Edits to a minibinder against Mycobacterium tuberculosis serine acetyltransferase

The target is serine acetyltransferase from Mycobacterium tuberculosis, an enzyme of cysteine biosynthesis. The site comprises its N-terminus and the helices that follow, a largely hydrophobic surface interspersed with arginines.

Target sequence: MLTAMRGDIRAARERDPAAPTALEVIFCYPGVHAVWGHRLAHWLWQRGARLLARAAAEFTRILTGVDIHPGAVIGARVFIDHATGVVIGETAEVGDDVTIYHGVTLGGSGMVGGKRHPTVGDRVIIGAGAKVLGPIKIGEDSRIGANAVVVKPVPPSAVVVGVPGQVIGQSQPSPGGPFDWRLPDLVGASLDSLLTRVARLEALGGGPQAAGVIRPPEAGIWHGEDFSI

Starting three-helix binder: SEEEAIIEALKYVTLAQAMMFFMGAFAELGMEEDAGDDSPEARREMRTLRRLMRETAKQIRKKA

Predicted complex (target, then binder):
Amino acid sequence: MLTAMRGDIRAARERDPAAPTALEVIFCYPGVHAVWGHRLAHWLWQRGARLLARAAAEFTRILTGVDIHPGAVIGARVFIDHATGVVIGETAEVGDDVTIYHGVTLGGSGMVGGKRHPTVGDRVIIGAGAKVLGPIKIGEDSRIGANAVVVKPVPPSAVVVGVPGQVIGQSQPSPGGPFDWRLPDLVGASLDSLLTRVARLEALGGGPQAAGVIRPPEAGIWHGEDFSI
Amino acid sequence: SEEEAIIEALKYVTLAQAMMFFMGAFAELGMEEDAGDDSPEARREMRTLRRLMRETAKQIRKKA
């Protein structure tokens, strides 16, 4: 009976360090409520009851702070922690056993129609405030760092941090594995590269006229207008 | 039992909390019906859920 909801309750109890009772999860966890409200909205959407589906989603957003479009596909045992400010767009697909923290956006690329939102693989963890934008795939077992802005596909079992998001390591399921939380300072490394290049140009007597748009070899310029919720 | 614990807890929750629980429950049972689950267990579950919803509505009206 209510197998999917029982799974959601268990997932919340297992992933929340506060270790609440089952009844506390059932009635006091807005992230769990958001998934449940979305399931009704999605069911109505699939049956063609689009206005009722949108109304159910809006009711859910008002009560939980989570904005999930009725068209989004949300897997089993998805846990949305702290809820507030999560936005999940119409064509987003979220796999099983995914954890999403507050303030996460699964947003569109700005293209009209069709698949334009992310596909998130199973057991992915998306840190608070992260923005995953466009019709990209986040491979299973990956971890997205808090406030990362991810605009390119992520391979399975990857750790992504920063703005723009960069793969910095491997997400290890082993407790004793060689996962190094000492993250590289990507901005600092890029700045150091630029300073070195400027020093070299100044030594050659080229002066500022030789300076153009300077990029780190592996960094891009943001195109913010290319992405939307 | 779990059903009895849910019934007892529903006496102490707000309308909004109860509605979120029932939205999930009806969606899950509706999806089972769409998949063709016509078993006696599925029908009993639906009757139990409808009864719980009526009892919850009565209790919330008393609080108003």

All structures and binding changes described here are computed predictions, not measurements. Target residues are labelled as such, and all others belong to the binder. The starting design serves as the first lead.

Candidate 1. E28D shortens a helix 2 glutamate that lies against target L2 and A4 and hydrogen-bonds to the backbone of target T3, A4 and M5. The variant's predicted affinity is maintained, and the current lead stays. D28 keeps those hydrogen bonds, which suggests that either acid can serve this stretch of backbone.

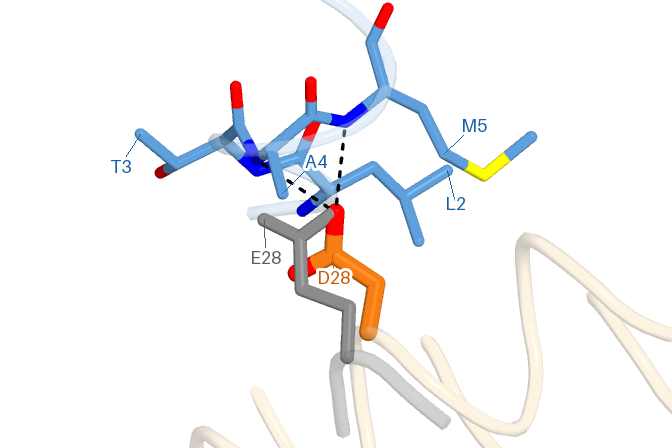
E28D beside target L2, T3, A4 and M5, with the old side chain gray, the new one orange and target residues blue. These views use one predicted model apiece and draw its polar contacts as dashes; the text counts only contacts that most of the models share.

Candidate 2. F21M replaces a helix 2 ring that contacts target M5, I26 and W36, while E28F replaces the backbone-binding glutamate. With these edits, affinity will probably fall sharply, and neither is kept. The binder can no longer be placed reliably. Phenylalanine cannot supply the carboxylate's hydrogen bonds, and methionine may fill the ring's space poorly, but the effects cannot be separated.

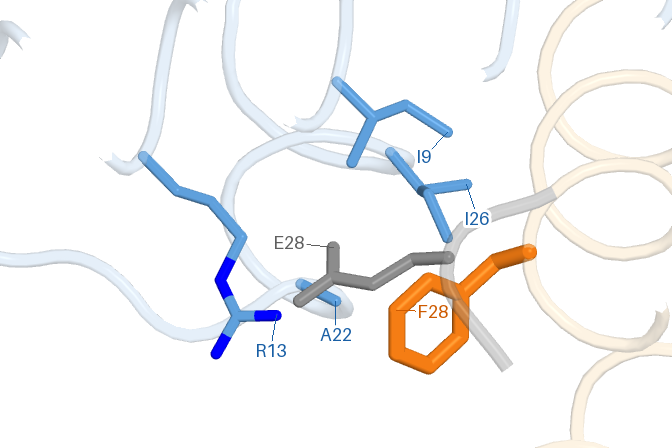
E28F, with the old binder superimposed on the new pose and target I9, R13, A22 and I26 drawn.

Candidate 3. G24I enlarges a helix 2 glycine that grazes target M5 and W36. D34W replaces an aspartate that hydrogen-bonds to target W43 and forms a salt bridge with target R47. The binder likely ranks far below the current lead, and both edits are dropped. Its placement is uncertain, so crowding at position 24 and lost polar pairing at 34 are only possible explanations.

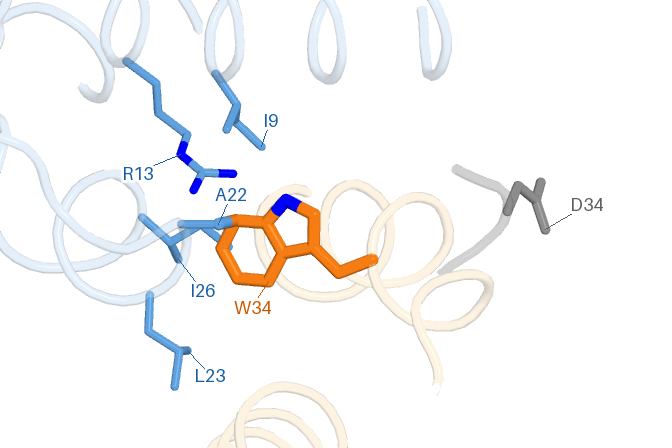
D34W, with the old binder superimposed on the new pose and target I9, R13, A22, L23 and I26 drawn.

Candidate 4. Q17W replaces a helix 2 glutamine that rests on target F27 and hydrogen-bonds to its backbone. M20H replaces a methionine among target H33, F59, T60 and L63. Computed binding comes out much weaker than for the current lead, which stands. No dependable arrangement emerges. Tryptophan may be too bulky, and histidine too polar for this mostly hydrophobic patch.

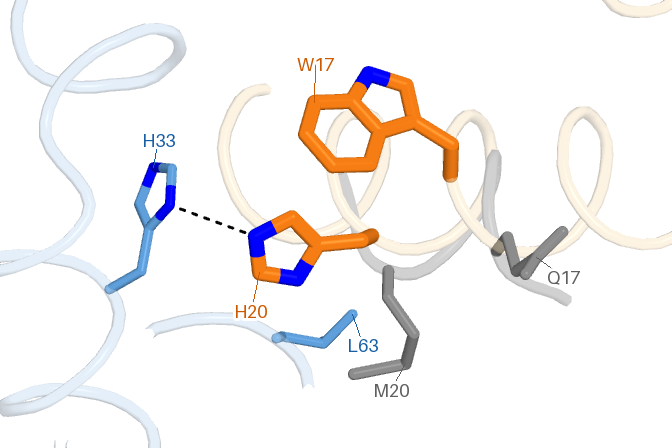
Q17W and M20H, with the old binder superimposed on the new pose and target H33 and L63 drawn.

Candidate 5. Q17Y alone changes the glutamine that meets target F27. Predicted binding is far worse than that of the current lead, and the edit is discarded. The new contacts cannot be trusted, but position 17 is evidently sensitive on its own. Its slender amide probably reaches the target backbone in a way that large aromatic rings cannot.

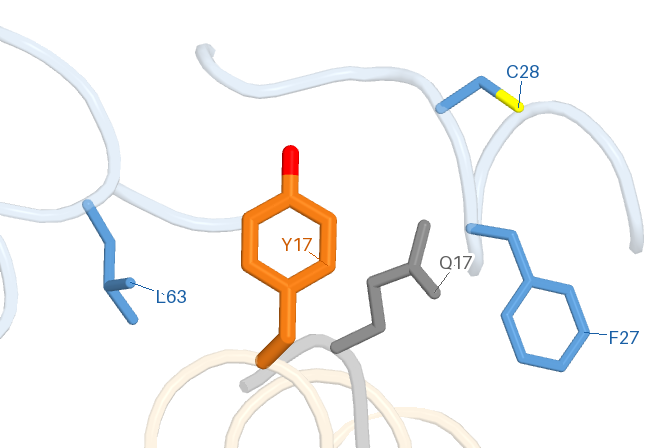
Q17Y with target F27, C28 and L63.

Candidate 6. E45A trims a helix 3 glutamate that touches target M1. The variant's modelled affinity is about unchanged, and the current lead remains. A45 still touches target M1, now joined by binder L29 and E41, so the charge appears dispensable here.

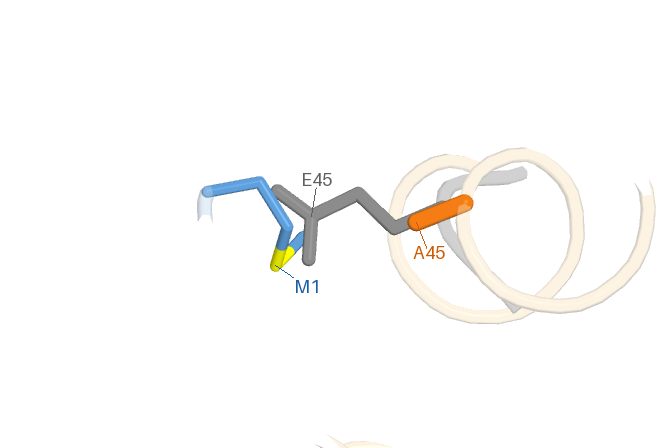
E45A with target M1.

Candidate 7. M23Y replaces a helix 2 methionine lying against target G37, L40, A56 and F59. Affinity is expected to increase greatly, and this candidate becomes the current lead. Y23 contacts target G37, L40 and F59. Binder F26 gains contact with target L40, while M20 leaves target T60. The ring may settle helix 2 more favorably in this particular design, although the contacts hardly explain so large a gain.

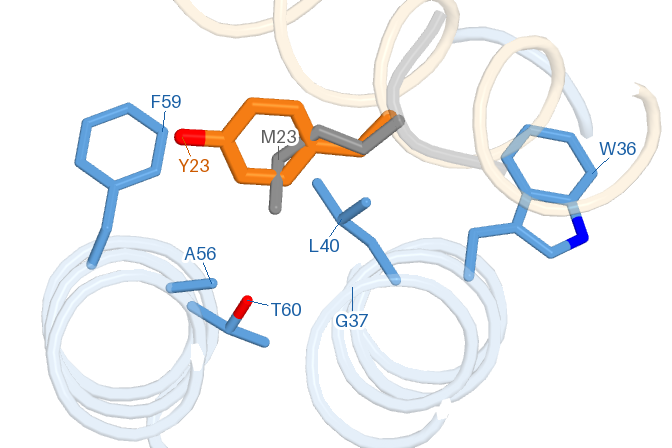
M23Y with target W36, G37, L40, A56, F59 and T60.

Candidate 8. E28D shortens the acid bound to the target's N-terminal backbone, and E32Y replaces a helix 2 glutamate with no lasting target contact. The binder is predicted to rank below the current lead, so the pair is not kept. D28 hydrogen-bonds to target T3 and the backbone of target A4 and M5. Y32 touches target T3 and bonds to the backbone of target M1. Elsewhere, D34 loses its hydrogen bond to target W43, A27 leaves target L40, and Y23 leaves target G37. Gains at the target's N-terminus may come at the expense of its helices.

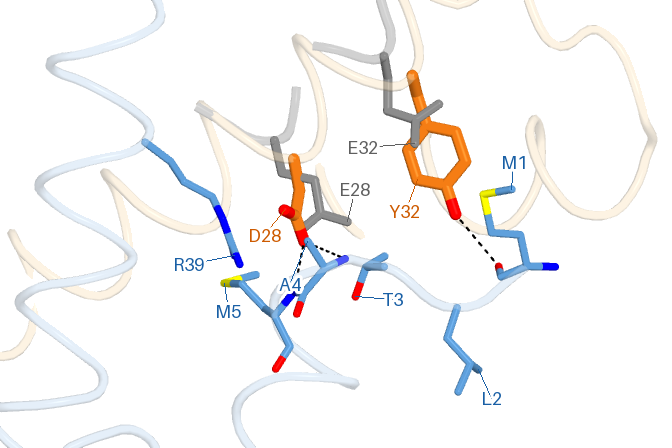
E28D and E32Y with target M1 through M5 and R39.

Candidate 9. F21T removes the ring that now contacts target M5, I26, F27 and W36, and E45H changes the glutamate beside target M1. Modelled binding comes out far weaker than for the current lead, and both edits are dropped. The binder has no well-defined position. Since position 45 tolerates alanine, the lost hydrophobic bulk at 21 is the likelier cause, though it is not tested alone.

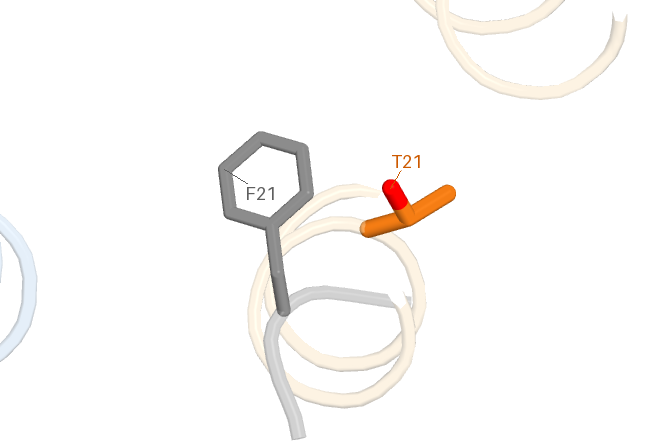
F21T, with the old binder superimposed on the new pose and no target residue near enough to draw.

Candidate 10. Y23V shrinks the residue against target G37, L40 and F59, and E45W enlarges the one beside target M1. Predicted binding is much worse than that of the current lead, which is retained. V23 reaches only target L40, and W45 touches target M1 and L2. F26 loses target L40, and I6 loses target I26. Valine, short and poorly suited to helices, may fail to span the patch, though W45 could also contribute.

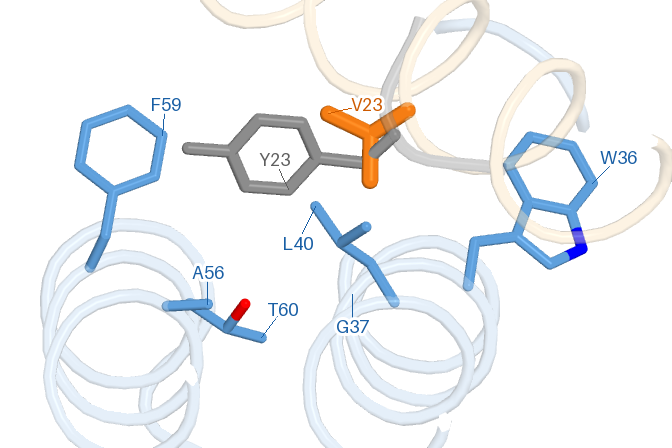
Y23V with target W36, G37, L40, A56, F59 and T60.

Candidate 11. G30L adds a side chain where helix 2 only brushes target W43, and E32Y replaces the glutamate that lacks a steady partner. The variant's predicted affinity increases, making it the current lead. L30 lies against target W43, while Y32 merely skims target T3. Leucine plausibly covers the indole and steadies the helix better than glycine, but neither edit is isolated.

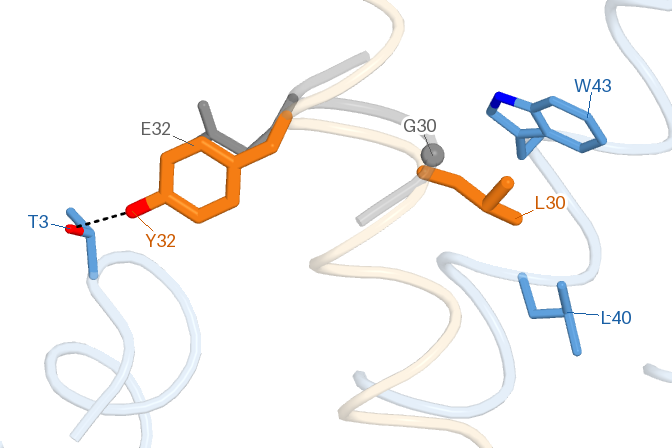
G30L and E32Y with target T3, L40 and W43.

Candidate 12. A16P changes an alanine touching target L63, and E28D shortens the acid bound to the backbone of target A4 and M5. Affinity is expected to stay put, and the current lead is unchanged. P16 still touches target L63, perhaps because proline is tolerated near the start of a helix. D28 keeps the backbone bonds and also hydrogen-bonds to target T3. Y32 is present here too, so the loss in candidate 8 seems to depend on the surrounding sequence.

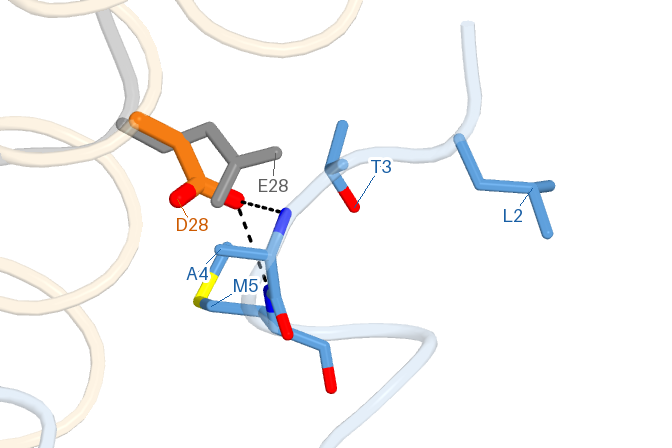
E28D with target L2, T3, A4 and M5.

Candidate 13. M20V shortens the methionine against target H33 and L63, and G24V enlarges the glycine close to target M5 and W36. The binder likely ranks far below the current lead, and neither edit is kept. V20 retains the methionine's partners and V24 contacts target M5 and W36, but F21 loses target M5 and A16 loses target L63. As with isoleucine in candidate 3, bulk at 24 may wedge the surfaces apart, although V20 may share the blame.

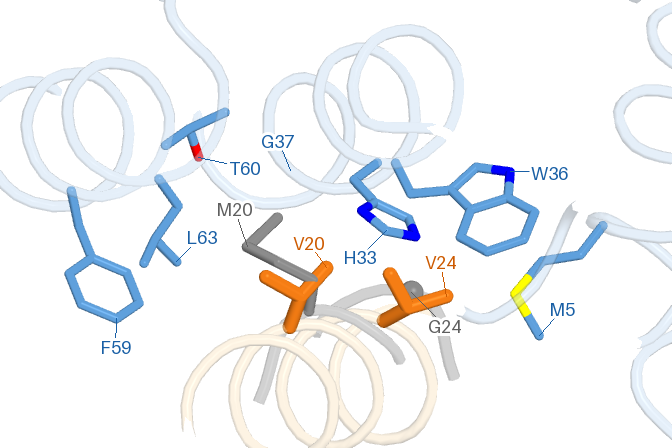
M20V and G24V with target M5, H33, W36, G37, F59, T60 and L63.

Candidate 14. G24V, facing target M5 and W36, is paired with A27E, which replaces an alanine against target R39 and L40. Computed binding comes out much weaker than for the current lead, and the pair is discarded. No reliable complex emerges, despite the chance of an ion pair with target R39. Both positions may lie too close to the target for larger side chains.

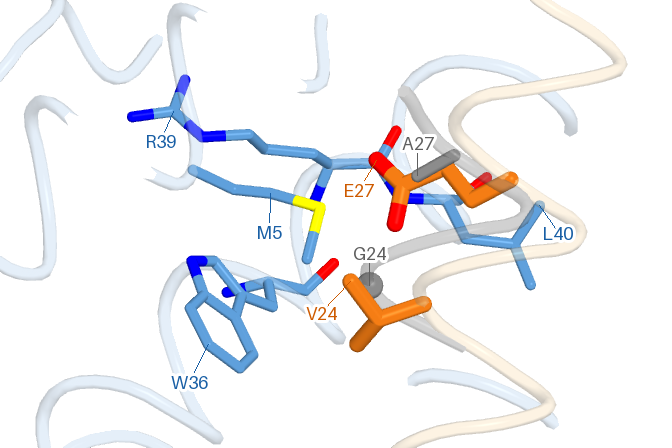
G24V and A27E with target M5, W36, R39 and L40.

Candidate 15. Y23M restores methionine where tyrosine touches target L40 and F59, and L49I alters a helix 3 leucine with no persistent target contact. Predicted binding is better than that of the current lead, and both edits are kept. M23 touches the same target residues, and I49 remains off the interface, so the contacts do not explain the gain. Tyrosine at 23 is evidently not required in this background.

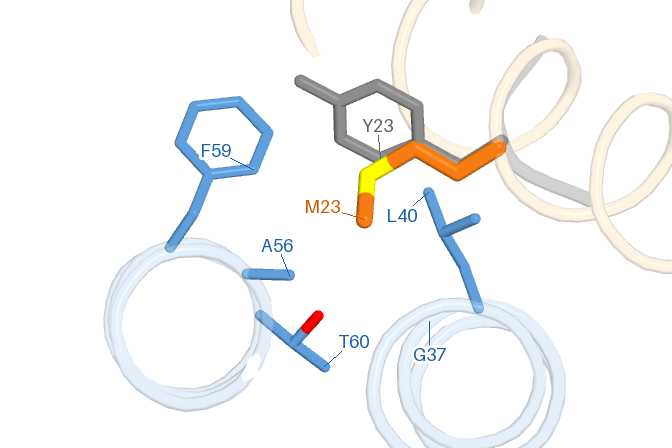
Y23M with target G37, L40, A56, F59 and T60.

Candidate 15 is the best design overall and is predicted to bind far better than the start, with a confidently modelled interface. Its net edits are G30L, E32Y and L49I.

Final sequence: SEEEAIIEALKYVTLAQAMMFFMGAFAELLMYEDAGDDSPEARREMRTIRRLMRETAKQIRKKA

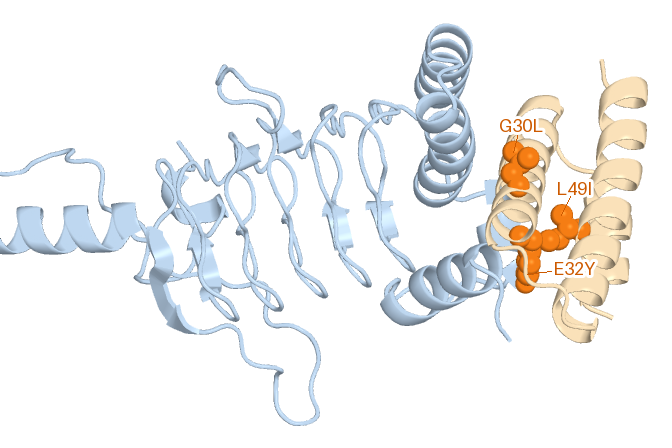
The final complex, with the target pale blue, the binder pale orange and side chains that differ from the start as orange spheres.

The predictions favor a hydrophobic face on helix 2: M20 against target H33 and L63, F21 against target M5, I26 and F27, and a long side chain at 23, methionine or tyrosine depending on context, spanning target L40 and F59. Leucine at 30, over target W43, is favored together with tyrosine at 32. On helix 1, the unedited I6, A9 and L10 cover target F27.

The favored polar groups are glutamine at 17 for the backbone of target F27, an acid at 28 for the target's N-terminal backbone, and aspartate at 34 for target W43 and R47. Position 45 tolerates alanine. The clearest thing to avoid is a large aromatic at 17. On the evidence of paired edits only, the predictions also disfavor enlarging G24 or A27, replacing M20 or F21, placing valine at 23, and exchanging the acid at 28 or 34 for an aromatic ring.